# A helical minibinder against a polymerase beta nucleotidyltransferase domain

This site asks a binder to handle oily and charged chemistry side by side. A target helix exposes tryptophans, a tyrosine and a leucine among charged residues, while the neighbouring strands and loops present acids, bases and backbone groups able to form hydrogen bonds. The binder has to cover the nonpolar surface without leaving polar groups short of partners.

The target is a bacterial polymerase beta nucleotidyltransferase domain-containing protein: MTDLNKLIEELNSELKKLYPDYNGVYFHGSRLKEKAQDDSDYDLVFIFNREIDWRFEEEIWRIVYNYDLKYNIIIDARIYSTTKIKSPLTPFKESVLSKSKYYAA

The starting design is a 72-residue minibinder that meets it with two helices: NAIERLKALAARVLPALPRLVPRRIAEAVEEDGFDEELVRQYLAMGRRLAAHFEEAYQAKLRRAEEEERRRQ

Here is the predicted structure of the unmutated complex.
Amino acid sequence: MTDLNKLIEELNSELKKLYPDYNGVYFHGSRLKEKAQDDSDYDLVFIFNREIDWRFEEEIWRIVYNYDLKYNIIIDARIYSTTKIKSPLTPFKESVLSKSKYYAA
Amino acid sequence: NAIERLKALAARVLPALPRLVPRRIAEAVEEDGFDEELVRQYLAMGRRLAAHFEEAYQAKLRRAEEEERRRQ
């Protein structure tokens, strides 16, 4: 992994500055080099203490794309509230909660 | 080469954007059930995000091309 800690530190710093209710980010899974059809370098799940709707998701995705360009990477970003990451559970959310590393802002 | 890296990145990102939006729609339907207006909003959002990436990419590409010309 090329610079995960620097990437996360910058994302956490910017998001906390812009959004005081930002809690942190889950890094879900490792970058898988053996999958040539893998369409992302980092799977990140951002957690906020607010209701999440498509307008807010768009705001976050716009910010994240700047990091794609800056670091020459593809970030697969998902956004959940502190409550919605736990309910209703889906196979994806279960995997995030059980297999991800969390980086608090 | 900065120009080549930017073009390679765009070649990866632009095909991936059409898959991210349908996947997010599928997740929302699984979580909250089908809502036609919500689906429309995610589709419109996908078009805006693609335009946003394209604008930012072209701006960076123009700057990289300008820098290359100045070095020649």

Nothing here has been assayed; all structures and all effects on binding are model predictions. Each mutant is made from the best design so far and compared with it.

## Contacts along both binder helices

Mutant 1 carries R12A and Y42F. With these replacements, the binder is predicted to bind much less strongly. In the starting design, binder R12 forms a salt bridge with target D41 and lies against I74, while binder Y42 rests on target W54 and E57 and hydrogen-bonds to E57. Alanine removes the charge and reach of the first, and phenylalanine the hydroxyl of the second. The mutant cannot be placed reliably on the target, so its contacts are unknown.

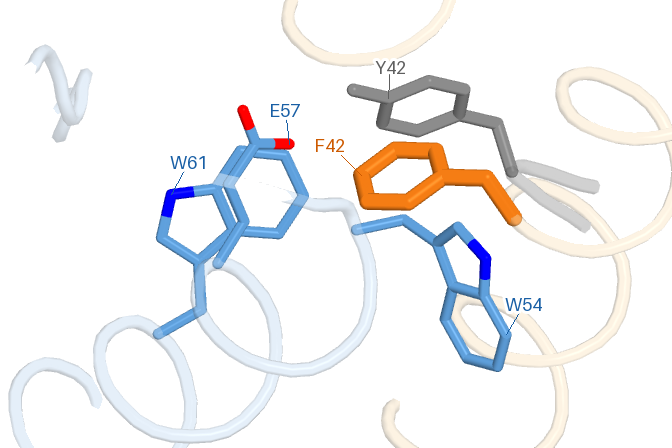
Y42F near target W54, E57 and W61, with the mutant laid onto the earlier design's pose; the old side chain is gray, the new one orange and target residues blue. In every panel, a dashed line is a polar contact in that particular model; the text follows the consensus of the predictions, so the two can differ.

Once L17I and L49G are made in mutant 2, the binder is expected to grip far more loosely. Binder L17 originally touches target Y65, and binder L49 covers E58, W61 and Y65. No trustworthy complex emerges. Glycine plausibly leaves the aromatic patch uncovered and weakens the second helix, although L17I may also contribute.

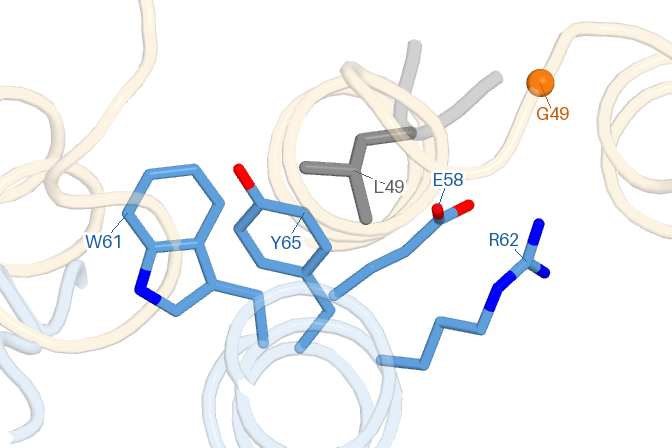
L49G near target E58, W61, R62 and Y65, with the mutant laid onto the earlier design's pose.

Mutant 3 combines R19L with R23G, and the prediction, in short, is much worse. The binder arginines, both on the first helix, pair with target D39 and D76 respectively. Neither replacement can form a salt bridge, which may be why the model settles on no clear binding mode.

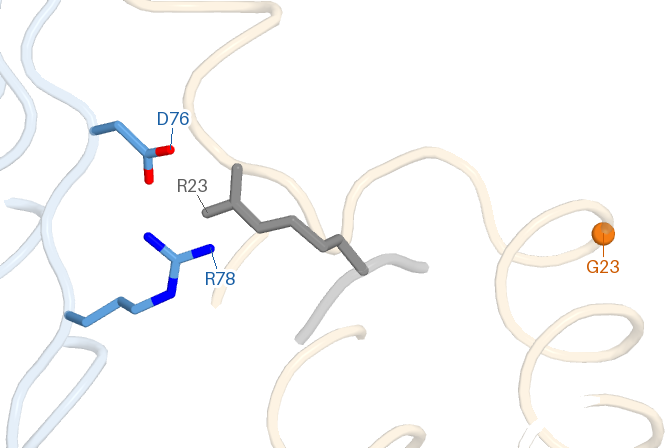
R23G near target D76 and R78, with the mutant laid onto the earlier design's pose.

Mutant 4, with R23Y and E31Q, is set against the starting design, and its computed binding is inferior. Binder Y23 leans on target R78, removing a like-charge pairing but also the bridge to D76. Binder E31 has a hydrogen bond to target Y80 and a salt bridge to K93, whereas Q31 only grazes K84. Binder E27 picks up a bond to Y80, but E30 leaves target T90 and D32 loses target K84. The loss of charge pairs probably outweighs the gains.

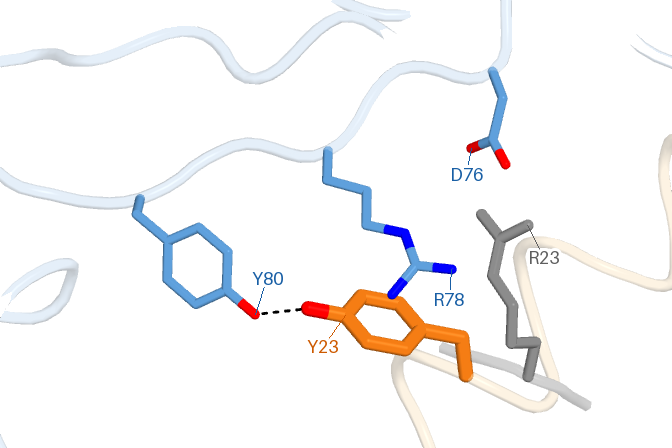
R23Y beside target D76, R78 and Y80.

## The target's 72–73 loop and charged strand surface

If the binder takes L9Y and F53W, giving mutant 5, it is predicted to bind more strongly. Binder L9, on the first helix, simply nestles against target L69, N72 and I73. Tyrosine stays against N72 and I73 and adds hydrogen bonds to the backbone of D68 and I73. On the second helix, W53 reaches target Y65 as well as the L69 that F53 touches. Binder R12 and K60 also gain hydrogen bonds to target N72, R12 through the target's backbone. A side chain that both fills space and bonds seems suited to this loop, though the pair cannot be separated here. Both replacements carry forward into the best design so far.

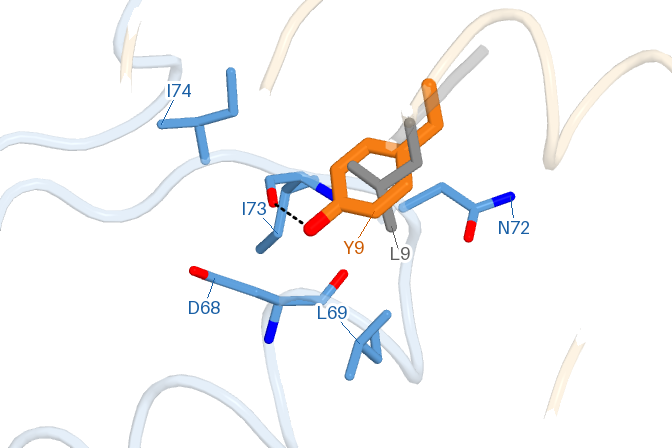
L9Y beside target D68, L69, N72, I73 and I74.

With R23E and E31W in place, mutant 6 has a much looser modelled grip. Reversing the charge at binder position 23 creates a salt bridge with target R78 but puts an acid beside D76. W31 merely brushes target Y80, K84 and K93, giving up the glutamate's hydrogen bond and salt bridge, and binder D32 loses K84. This polar edge appears to offer little for a large ring to settle into.

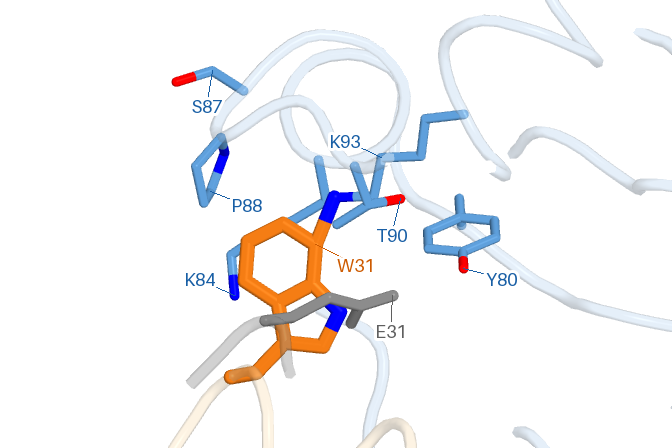
E31W beside target Y80, K84, T90 and K93.

For R12F and R19K, mutant 7, the one-word prediction is worse. Binder F12 contacts target D39 and I74 but cannot reproduce the arginine's bridge to D41 or its bond to the N72 backbone. K19 keeps a positive charge yet finds no lasting partner, perhaps because lysine lacks the reach and broad guanidinium group with which R19 meets D39. Binder K60 also slips off target L69.

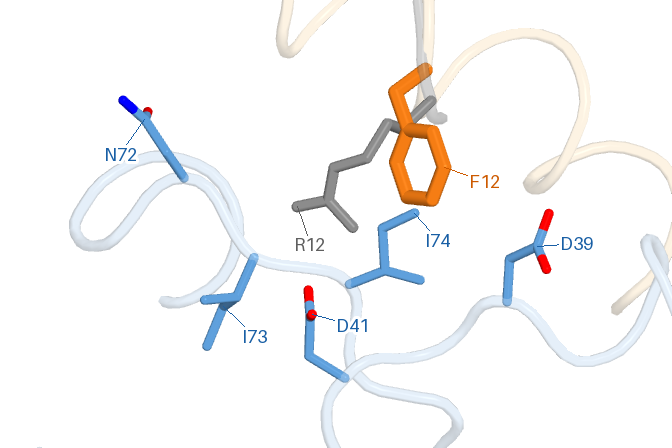
R12F beside target D39, D41, N72 and I74.

Mutant 8 brings together Y9I and R23Y, and its predicted binding is far inferior to that of the best design so far. Binder I9 retains contact with target N72 but has no hydroxyl for the backbone bonds, and K60 loses its bond to N72. Y23 gives up the D76 bridge and this time makes no persistent contact. A new bond from binder R24 to the backbone of target A77 apparently does not compensate.

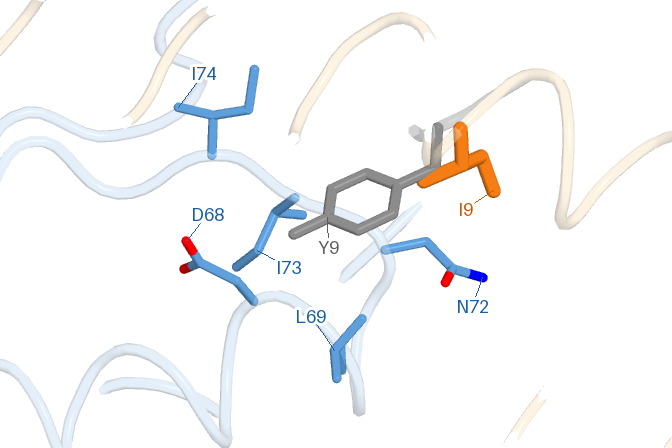
Y9I beside target D68, L69, N72, I73 and I74.

## The target's aromatic helix

Given Q41N and H52F, mutant 9 is expected to bind more strongly. Both lie on the binder's second helix. N41 rests against target W54, as the glutamine does. H52 hydrogen-bonds to target R62 and lies along it; F52 gives up the bond, keeps the contact and extends to Y65. Better coverage of the aromatic patch is a reasonable explanation, but neither replacement is tested alone. Both are kept, and this becomes the best design so far.

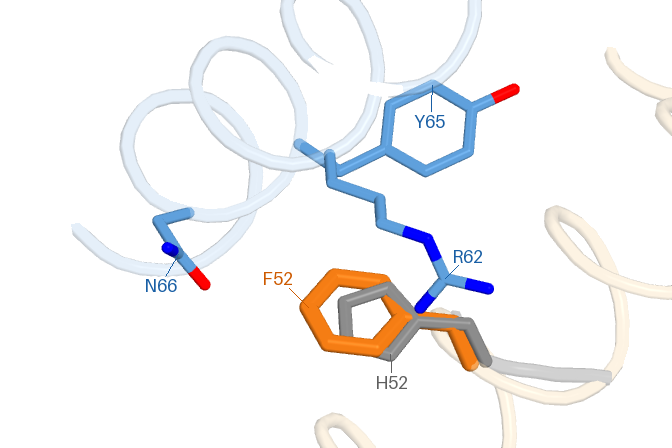
H52F beside target R62, Y65 and N66.

Once D32N and L49F are introduced in mutant 10, the predicted hold is far looser. Neutral N32 trades a salt bridge with target K84 for a glancing touch. Binder L49 spans target E58, W61, R62 and Y65, but F49 keeps only Y65, and neighbouring F52 loses R62, although binder R24 gains contact with W61. The rigid ring may fit poorly where leucine sits comfortably, with the lost charge as a possible further cost.

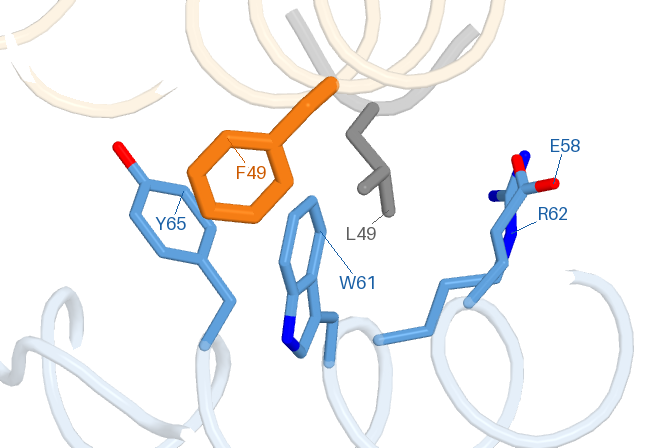
L49F beside target E58, W61, R62 and Y65.

## Binder position 9 and the interface core

Mutant 11 has Y9L and M45V, and its computed outcome comes down to worse. Binder L9 touches target L69, N72 and I73 without the tyrosine's backbone bonds. V45 keeps the methionine's contacts with target E58 and W61 and adds W54, while binder L20 and R24 gain contact with W61. However, binder R12 loses its bond to the N72 backbone, R19 its bridge to D39, and E31 its snug fit against Y80. Extra packing does not seem to repay the polar losses.

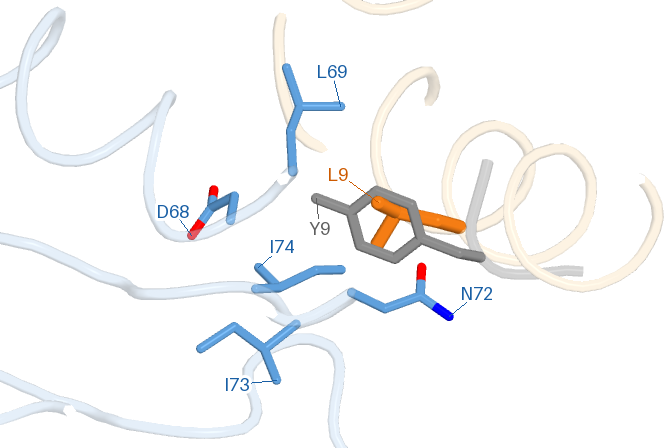
Y9L beside target D68, L69, N72, I73 and I74.

When mutant 12, with Y9L and L20D, is compared with the best design so far, its modelled binding is greatly inferior. The model cannot position it with any certainty. Besides the loss of the tyrosine's bonds, binder position 20 acquires a negative charge where leucine lightly touches target Y65 and D76. Repulsion from D76 and the cost of shielding an acid from water are plausible causes.

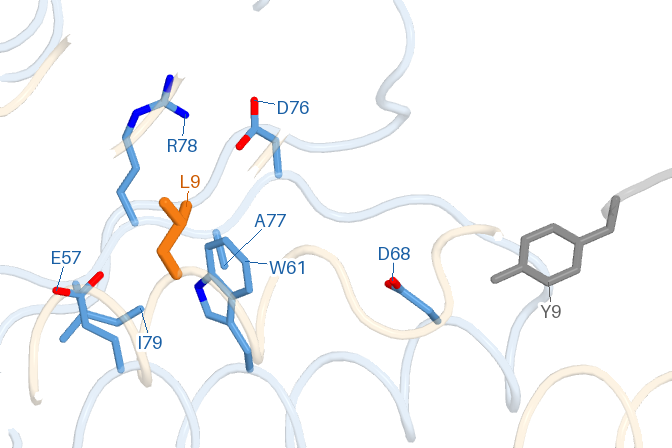
Y9L, with the mutant laid onto the earlier design's pose and target residues including W61, D68, D76 and R78 drawn.

If V13N and Y42N are made, as in mutant 13, the binder should bind far less strongly, according to the model. Binder V13 normally sits against target I74, and Y42 covers W54 while bonding to E57. Asparagine is a polar, helix-unfriendly substitute at both places and is probably too short to do the tyrosine's work. No dependable structure of the complex is available to check this.

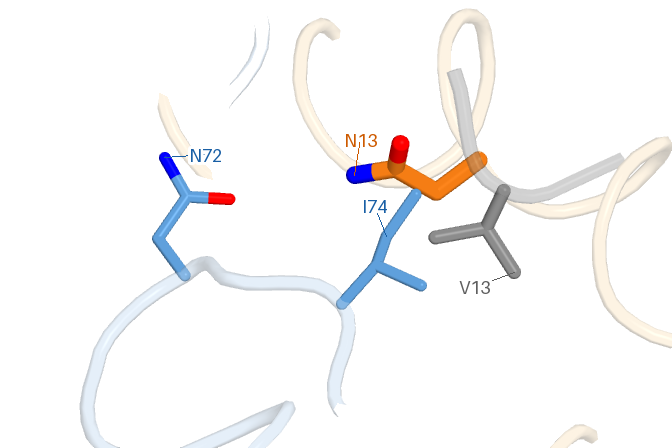
V13N beside target N72 and I74.

After Y9L and N41D, mutant 14 is predicted to hold the target more loosely. Binder D41 stays against target W54 and adds a hydrogen bond to it. L9 again lacks the bonds to the D68 and I73 backbone, and binder R12 and K60 both lose their bonds to N72. This suggests that Y9 helps organize the contacts around the loop, though the new acid may share the blame.

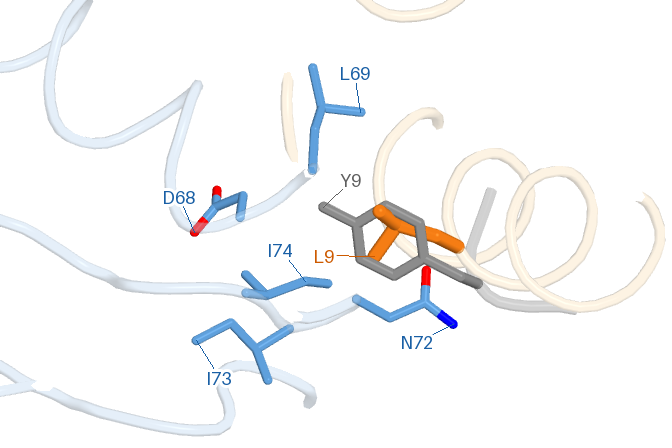
Y9L beside target D68, L69, N72, I73 and I74.

## Around target Y65 and L69

Mutant 15 makes the single replacement W53F, and in a word the prediction is better. The binder's restored phenylalanine touches target Y65 and L69, just as the tryptophan does, and distant binder E31 fits more closely against target K93. The contacts do not really explain the gain. It does suggest that Y9, more than W53, drives the improvement in mutant 5. F53 is retained in the best design so far.

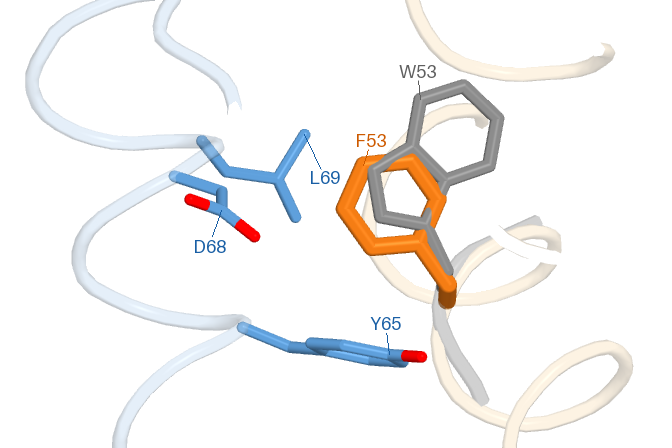
W53F beside target Y65, D68 and L69.

Mutant 16, carrying only L17I, is weighed against that design, and its predicted binding is inferior. Binder I17 still touches target Y65, while binder K60 loses contact with L69. Isoleucine branches closer to the backbone than leucine and may subtly alter how the helices sit, but the contacts offer little evidence.

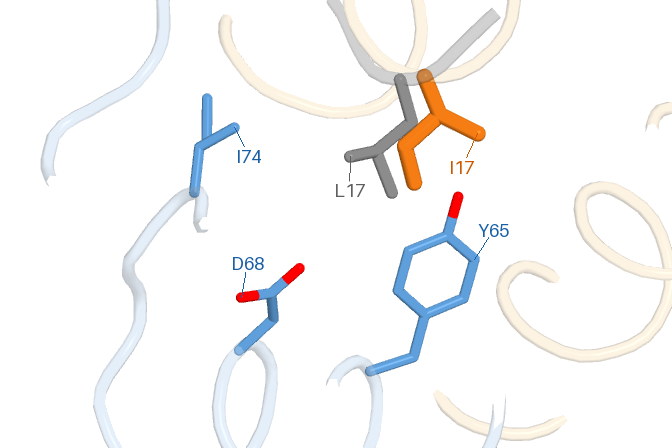
L17I beside target Y65, D68 and I74.

## What this target asks of a binder

The best design overall is mutant 15, which differs from the start by L9Y, Q41N and H52F and is predicted to bind far better: NAIERLKAYAARVLPALPRLVPRRIAEAVEEDGFDEELVRNYLAMGRRLAAFFEEAYQAKLRRAEEEERRRQ

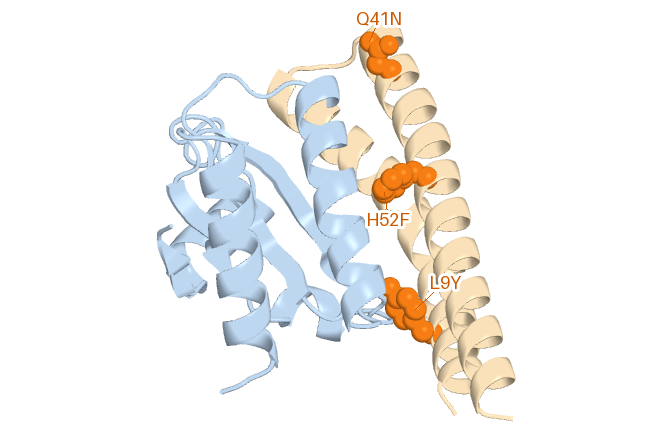
The whole final complex, with the target pale blue, the binder pale orange and the side chains that differ from the start shown as orange spheres.

The predictions favor a nonpolar centre over target W54, W61, Y65 and L69, supplied by binder L17, L20, M45, L49, F52 and F53, with V13 against target I74. Shape matters: leucine is preferred to isoleucine at 17, and phenylalanine to tryptophan at 53. These are the only preferences isolated by single replacements; the rest are inferred from pairs. Tyrosine is favored at binder position 9, where it bonds to the backbone of target D68 and I73, and at 42, where it covers W54 and bonds to E57.

Around that centre, the predictions favor matched charges: binder arginines at 12, 19 and 23 facing target D41, D39 and D76, and binder acids at 31 and 32 facing target K93 and K84. They argue against trading these salt bridges for rings or neutral groups, putting an acid at 20 or 23 near target D76, placing asparagine at 13 and 42, or exchanging L49 for something as small as glycine or as bulky as phenylalanine.